Designing a minibinder against an Lrp/AsnC family regulator

The target is an Lrp/AsnC family transcriptional regulator from Actinomycetes.

Target sequence: MSVDDIDRAILEVLREDARVSMTSLAEAVHISRAGAHARVKRLVDSGVIVNFTVQTDPVRAGAHASAYVTLQIDQTGWKEIRSTLGAIEEVEHIALVGGEFDVLLLVRADDNSHLRRVVLEGIQKIPWVRSSRTILIFEDFPGGVPEE

Starting minibinder: GGGRFVTFIDAIWEDEDGDRWLLVVDLLEGEATVASAREPGEEMPLDEFLERIPNEEDLEEIRERLHEIMAEYADENDNEELRELIATLWARIR

Here is the predicted structure of the unmutated complex.
């Protein structure tokens, strides 16, 4: 019983506005302020809440080239993904997938020239990466958040 | 339209020193280049790469690999620009 209905309600409020005060959060989910504080702490300590961060518009933040990159890798690479691919600054998200390719990356770069260098010099340099395919993203936006 | 692959990168050969060589096909530029994984910023044209391979057995191995890769590209993408680039490359690697 690691996440109950009150915990889920807390997570829902925080997903919409993580800067909400503990008092407002407690009121929204109908518990005491101390109770809300204890629950948030437990959600953080248990790793249900990984961290608190921000979403940015990539173009307005300076990333004028975005792409999905698919990888085929040797079986020796599966244990290395987090330490190698996860260390590349321009790689925003990594998914281990099944099918015709093994890994799907979301990459953000300053421009197309920078994107090309990330793929060739950062990713394809890795010995267990056999091939890649790049799909340019013309535009993307977050799903599952309220519009302002 | 959008959503199609614009860059294809495949390993084509590992030389006797253990360096991996990569084929880079860029549909936006309409080019095919080769780069060493050791120094990937140093790209060269495919035909220049092939001219630099002194051993005939190695050259034949590379050509066979290129044919395999180009056949896969033709299957993966119903794209006129890719077909034209493949046809041009095919004529060069014979």
């Amino acid at each position: 019983m690691s996440v109950d209905d009150i915990d889920r309600a807390i997570l829902e409020v925080l997903r919409e506005d993580a800067r909400v005060s503990m008092t407002s959060l407690a009121e929204a989910v109908h518990i005491s302020r101390a109770g809300a504080h204890a629950r948030v702490k437990r959600l953080v300590d248990s790793g249900v809440i990984v961290n608190f961060t921000v979403q940015t518009d990539p173009v307005r933040a300076g990333a004028h080239a975005s792409a999905y990159v698919t990888l085929q890798i040797d079986q020796t690479g599966w244990k290395e993904i987090r330490s190698t691919l996860g260390a590349i600054e321009e790689v925003e998200h990594i998914a281990l997938v099944g099918g015709e390719f093994d890994v799907l990356l979301l990459v953000r770069a300053d421009d197309n020239s920078h994107l090309r260098r990330v793929v060739l010099e950062g990713i394809q340099k890795i010995p267990w990466v056999r091939s890649s395919r790049t799909i340019l993203i013309f535009e993307d936006f977050p799903g599952g958040v309220p519009e302002e | 339209g959008g959503g199609r692959f614009v860059t294809f990168i495949d390993a084509i050969w590992e030389d006797e020193d253990g360096d991996r060589w990569l084929l880079v096909v860029d549909l936006l530029e309409g080019e095919a280049t080769v780069a060493s994984a050791r120094e990937p910023g140093e790209e060269m044209p495919l035909d220049e790469f092939l001219e630099r391979i002194p051993n005939e057995e190695d050259l034949e191995e590379i050509r066979e690999r290129l044919h395999e890769i180009m056949a896969e590209y033709a299957d993966e993408n119903d794209n006129e620009e890719l077909r034209e680039l493949i046809a041009t490359l095919w004529a060069r690697i014979r």

All structures and effects described here come from a prediction model rather than measurement, and real binding may differ.

What does T7L do in the binder's first strand? It is predicted to be helpful. Thr7 offers only backbone hydrogen bonding to the target's Thr134. Leucine keeps that and adds side-chain contact with target Arg116, Val119 and Thr134, probably because its larger, nonpolar side chain reaches a surface that threonine leaves uncovered. This variant becomes the parent, the best design so far and the base for further edits.

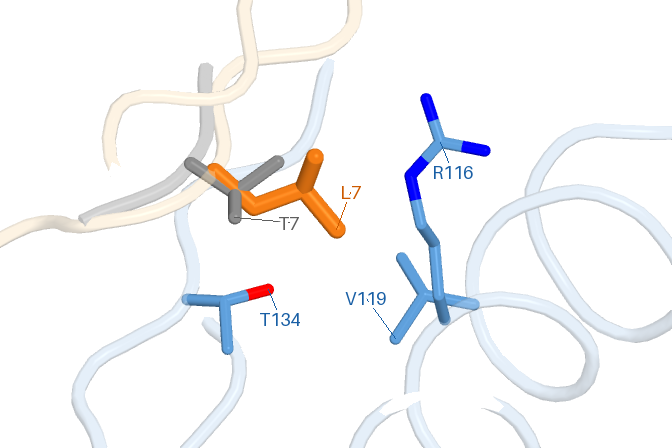
T7L beside target Arg116, Val119 and Thr134, with the old side chain gray, the new one orange and target residues blue. Here and below, any dashes link polar atoms that lie close in one sampled model; the text counts only contacts that most of the models share.

How do F8Y in the same strand and P40R in a loop fare together? The pair is predicted to be very harmful, and the parent stays. In the parent, Phe8 lies against target Arg133, and Pro40 against target Leu120 and Glu121. The model cannot place the variant reliably, so either the added hydroxyl or the swap of a compact ring for a long, charged side chain could be responsible.

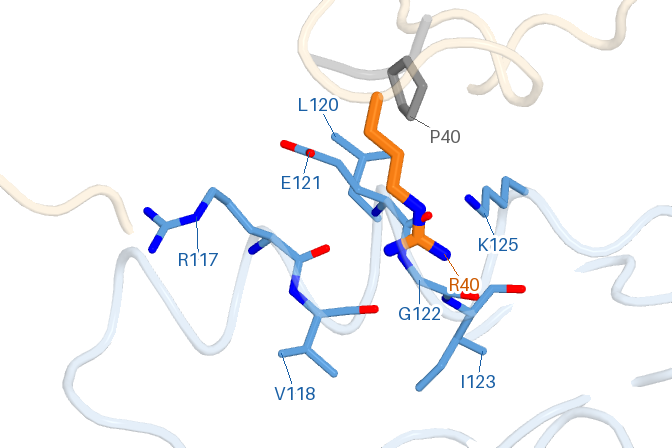
P40R, overlaid on the parent's pose, near target residues including Leu120 and Glu121.

Can glutamine stand in for the new leucine, as L7Q? The prediction is that this is harmful. Gln7 still bonds to the backbone of target Thr134, but the packing with Arg116, Val119 and Thr134 disappears. With both threonine and glutamine trailing leucine, this position appears to prefer a nonpolar side chain, and Leu7 stays.

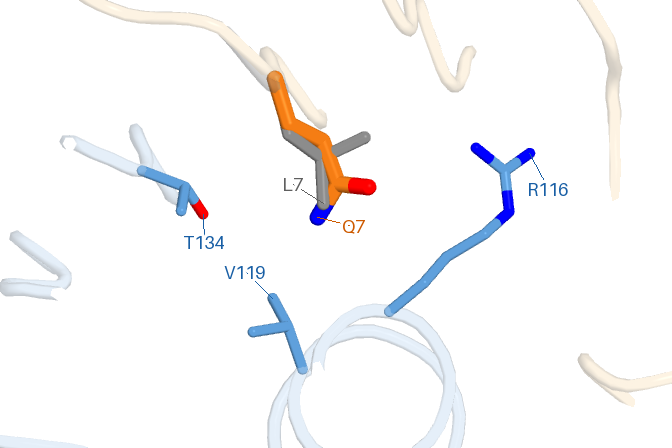
L7Q with target Arg116, Val119 and Thr134.

What about R20E in the second strand, combined with G41Y in a loop? Together they are predicted to be severely harmful and are dropped. The parent's Arg20 hydrogen-bonds to the target backbone at Gln124, Lys125 and Ile126 and rests on Pro127, while Gly41 only grazes target Glu121. Glutamate cannot donate such bonds, and tyrosine may crowd the loop. With no dependable pose for the variant, neither explanation can be singled out.

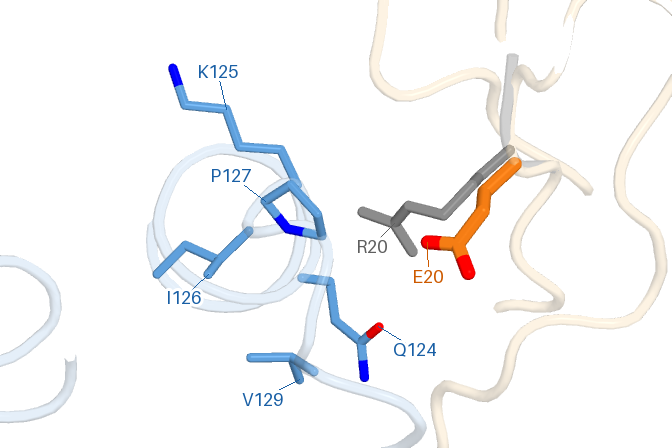
R20E, overlaid on the parent's pose, by target Gln124, Lys125, Ile126 and Pro127.

What happens with V6S in the first strand? This edit is predicted to be harmless, though it gains nothing and is not kept. Val6 pairs with the backbone of target Thr134 and leans against Thr134 and Leu136. Serine gives up the Thr134 packing but holds the rest, which suggests that the backbone matters more here than the side chain.

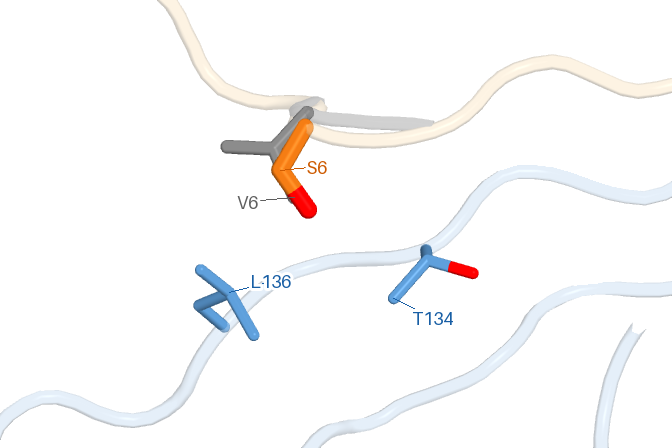
V6S next to target Thr134 and Leu136.

How does the second strand take D26N? A harmful effect is predicted, so Asp26 remains. The aspartate forms a salt bridge with target Arg116, whereas asparagine hardly reaches it. Since the two side chains are nearly the same size, the missing negative charge is the likely cause.

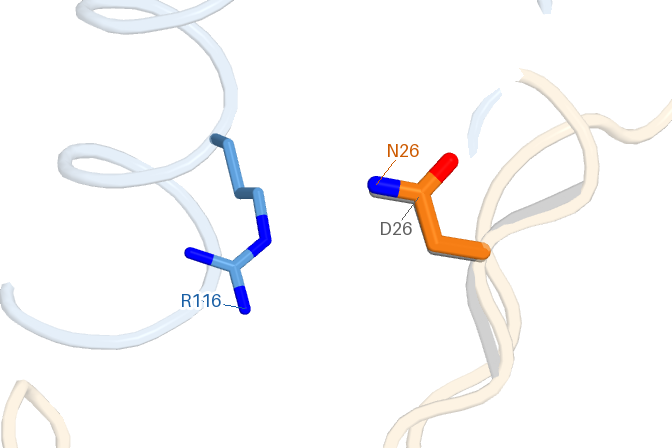
D26N and target Arg116.

What if position 6 takes a charge, with V6D? It is predicted to be harmless, leaving the parent in place. Asp6 keeps the backbone pairing with target Thr134 and the contact with Leu136, and trades the Thr134 packing for a hydrogen bond to the Leu136 backbone. The binder's Leu7 also slips away from target Arg116. Valine, serine and aspartate fare alike, so this looks like a tolerant position.

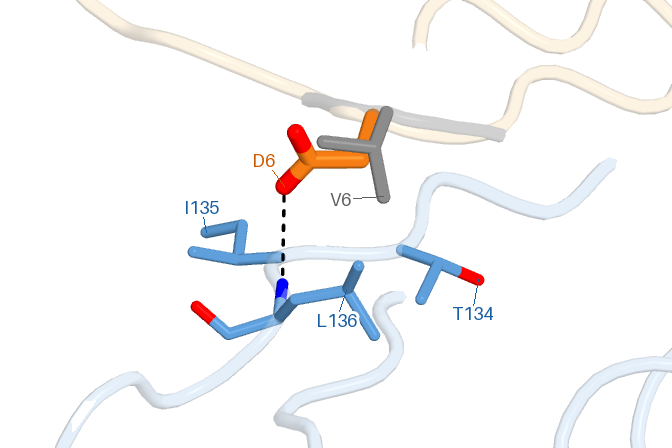
V6D alongside target Thr134, Ile135 and Leu136.

Where do the loop edits F5A and E43K lead? The combination is predicted to be harmful and is set aside. Phe5 covers target Arg133 and Ile135, which alanine only brushes. Glu43 makes a salt bridge with target Arg116 and touches Leu120, while lysine, sharing the arginine's charge, finds no lasting contact. The binder gains backbone bonds elsewhere but loses some packing at Val6 and Leu7, as well as the salt bridge from its Glu76 to Arg133. Either edit could account for the decline.

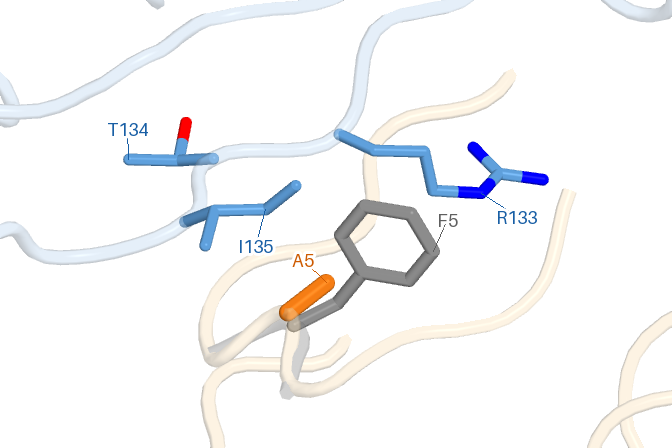
F5A facing target Arg133, Thr134 and Ile135.

And F5I, paired with L82N in the third helix? This variant is predicted to be helpful and becomes the parent. Ile5 stays against target Arg133 but loses phenylalanine's contact with Ile135, and the binder's Glu76 now nestles against Arg133 too. Position 82 has no sustained contact with the target before or after. These small shifts do not clearly explain the gain, and neither edit can take the credit alone.

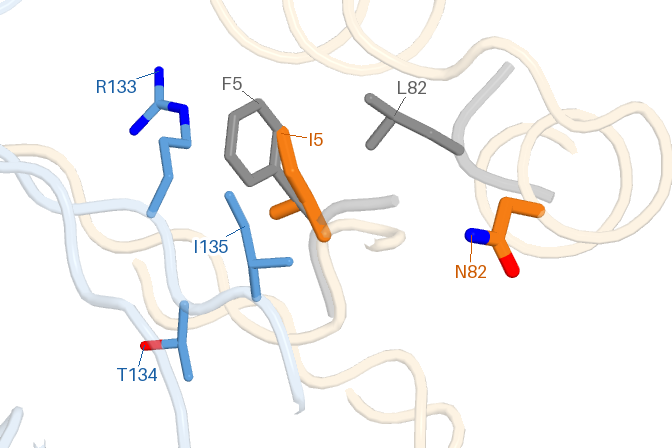
F5I and L82N, with target Arg133, Thr134 and Ile135 drawn.

What comes of D10A in the first strand with I93V in the third helix? The two are predicted to be harmful, and neither is kept. Ala10 touches target Ser131 but forfeits aspartate's salt bridge to Arg133. The binder's Tyr73 also leaves Arg133, and Arg20 loses its bond to target Gln124, although Ile9 gains contact with target Val119. Neither residue at position 93 engages the target steadily, making the lost charge the likelier, though unproven, cause.

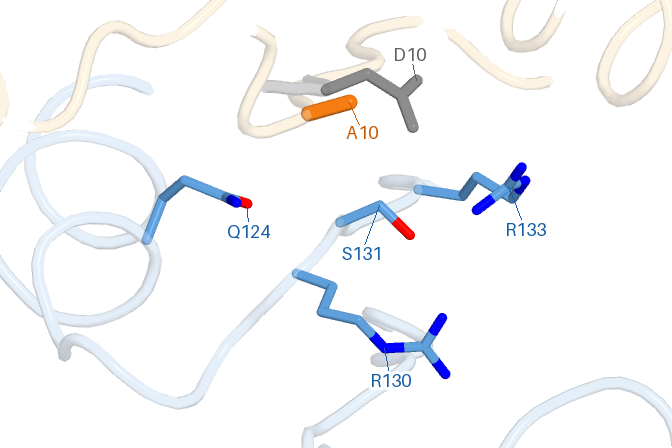
D10A among target Gln124, Arg130, Ser131 and Arg133.

Do V24I in the second strand and L46V in the first helix change anything? They are predicted to be harmless, and the parent carries on unchanged. Isoleucine meets target Leu120 just as valine does, a similar nonpolar match, and position 46 stays out of steady contact. Leu7 again loses touch with target Arg116, apparently at little cost.

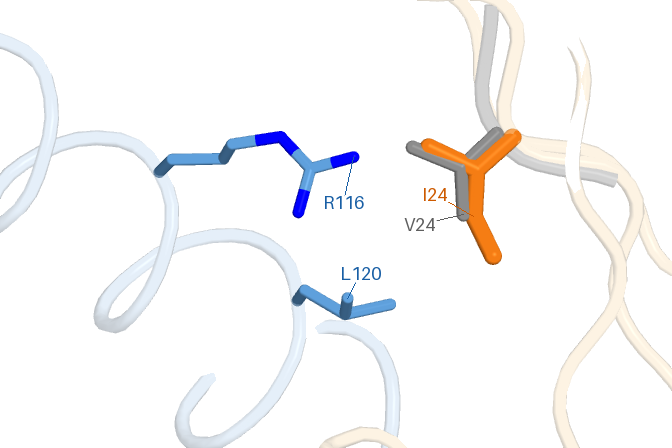
V24I near target Arg116 and Leu120.

How does the first strand respond to I9S together with D10A? Here the predicted effect is very harmful, and the variant is discarded. Ile9 sits against target Leu120 and Gln124 and pairs with the Ser132 backbone. Serine keeps the pairing and adds hydrogen bonds to Gln124 and Ser132, but leaves Leu120. Ala10 again exchanges the Arg133 salt bridge for contact with Ser131. Some contacts at the binder's Leu7, Arg20 and Glu43 also go, and its Glu76 ends up near the like-charged target Glu100. The drop exceeds that of the earlier D10A variant, suggesting that the new polar bonds are a poor substitute for isoleucine's nonpolar bulk.

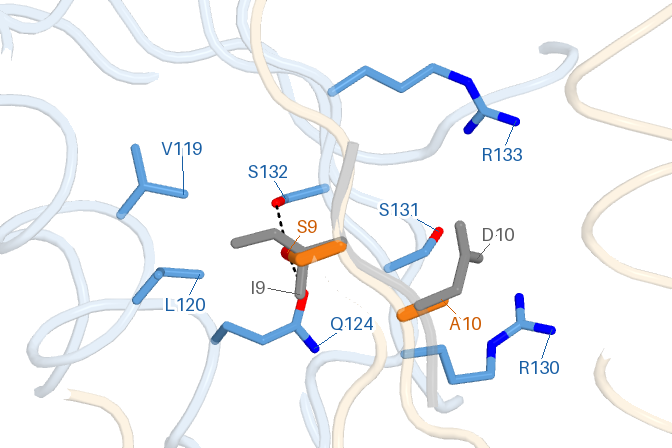
I9S and D10A with target Leu120, Gln124, Ser131, Ser132 and Arg133.

What does a larger side chain do in the second strand, with L22F? It is predicted to be harmful, so leucine stays. Leu22 only skims target Leu120 and Gln124, whereas phenylalanine presses against both, and the binder's Ala37 picks up target Lys125. However, Val24 loses Leu120 and Leu7 loses Arg116. The ring may be displacing its neighbors more than filling a gap.

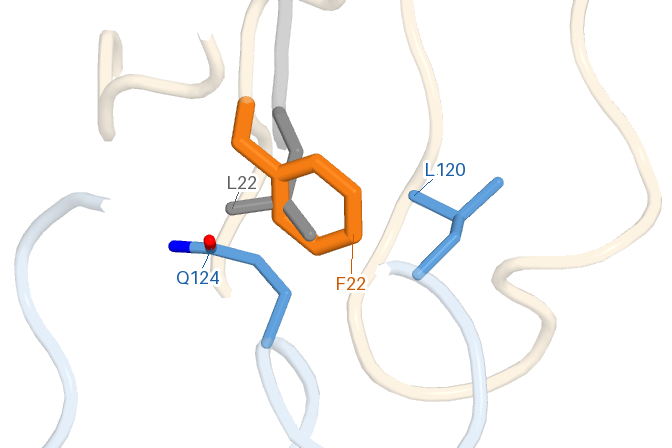
L22F against target Leu120 and Gln124.

Is I9S any different alongside A11V, further along the first strand? This pairing, too, is predicted to be strongly harmful and is not adopted. Ser9 again hydrogen-bonds to target Gln124 and Ser132, this time without packing against either Leu120 or Gln124. Val11 makes backbone and side-chain contact with target Arg130, which alanine scarcely meets, while the binder's Arg20, Glu43 and Tyr73 each lose contacts. Both Ser9 variants fall far behind, which points to Ile9 as important, although it is never changed alone.

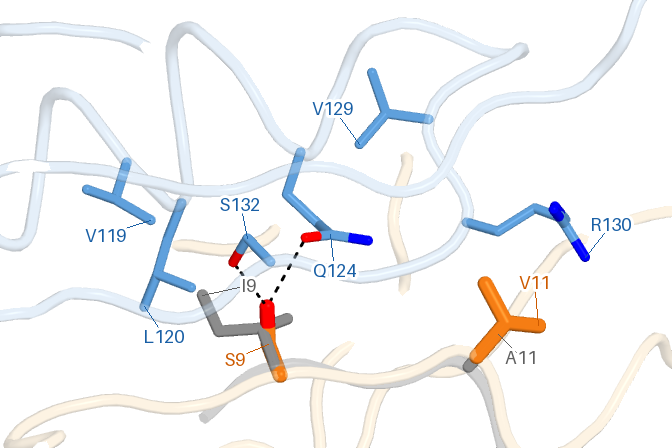
I9S and A11V with target Leu120, Gln124, Arg130 and Ser132.

What follows from R20A in the second strand and L28Y in a loop? The predicted result is very harmful, and the parent stands. Arg20 bonds to the target backbone at Gln124 and Ile126 and lies on Pro127, while Leu28 touches target Asn112. Alanine has no side-chain donor, and tyrosine may be too bulky, but the model finds no convincing arrangement to inspect. Both variants lacking Arg20 share this fate, so it probably helps anchor the binder, though each carries a second edit.

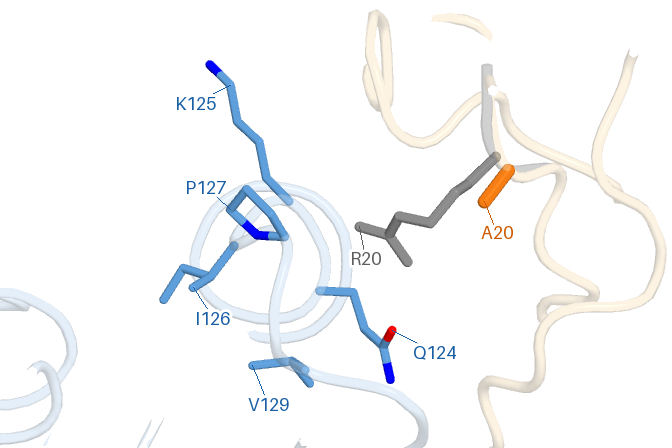
R20A, overlaid on the parent's pose, by target Gln124, Ile126 and Pro127.

The best design overall carries F5I, T7L and L82N. It is predicted to be far better than the start, with a confidently modelled interface.

Final minibinder: GGGRIVLFIDAIWEDEDGDRWLLVVDLLEGEATVASAREPGEEMPLDEFLERIPNEEDLEEIRERLHEIMAEYADENDNEENRELIATLWARIR

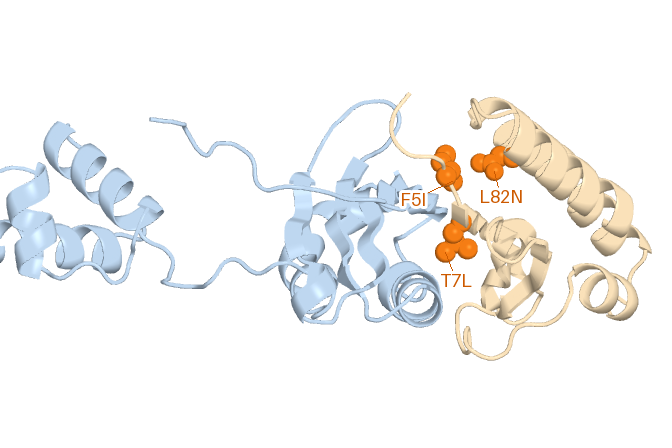
The final complex, with the target pale blue, the binder pale orange and side chains that differ from the start as orange spheres.

For this target, the predictions favor a binder strand that pairs with the backbone at Ser132 and Thr134 and presents nonpolar side chains to the helix holding Val119 and Leu120. Leucine at binder position 7 has the most direct support, with isoleucine at 9 likely important too. Position 24 accepts valine or isoleucine, position 6 tolerates small polar or acidic residues, and isoleucine at 5 belongs to the best design, though its own contribution is uncertain.

Around that core, the predictions favor acidic partners for the target's arginines: binder Asp26 and probably Glu43 for Arg116, and probably Asp10 and Glu76 for Arg133. They also favor keeping binder Arg20 to meet the target backbone around Gln124 to Ile126. The changes to avoid are polar residues at binder positions 7 and 9, loss of those charges, and an aromatic ring at 22. F8Y, P40R, G41Y and L28Y also warrant caution, although each appears only alongside another edit.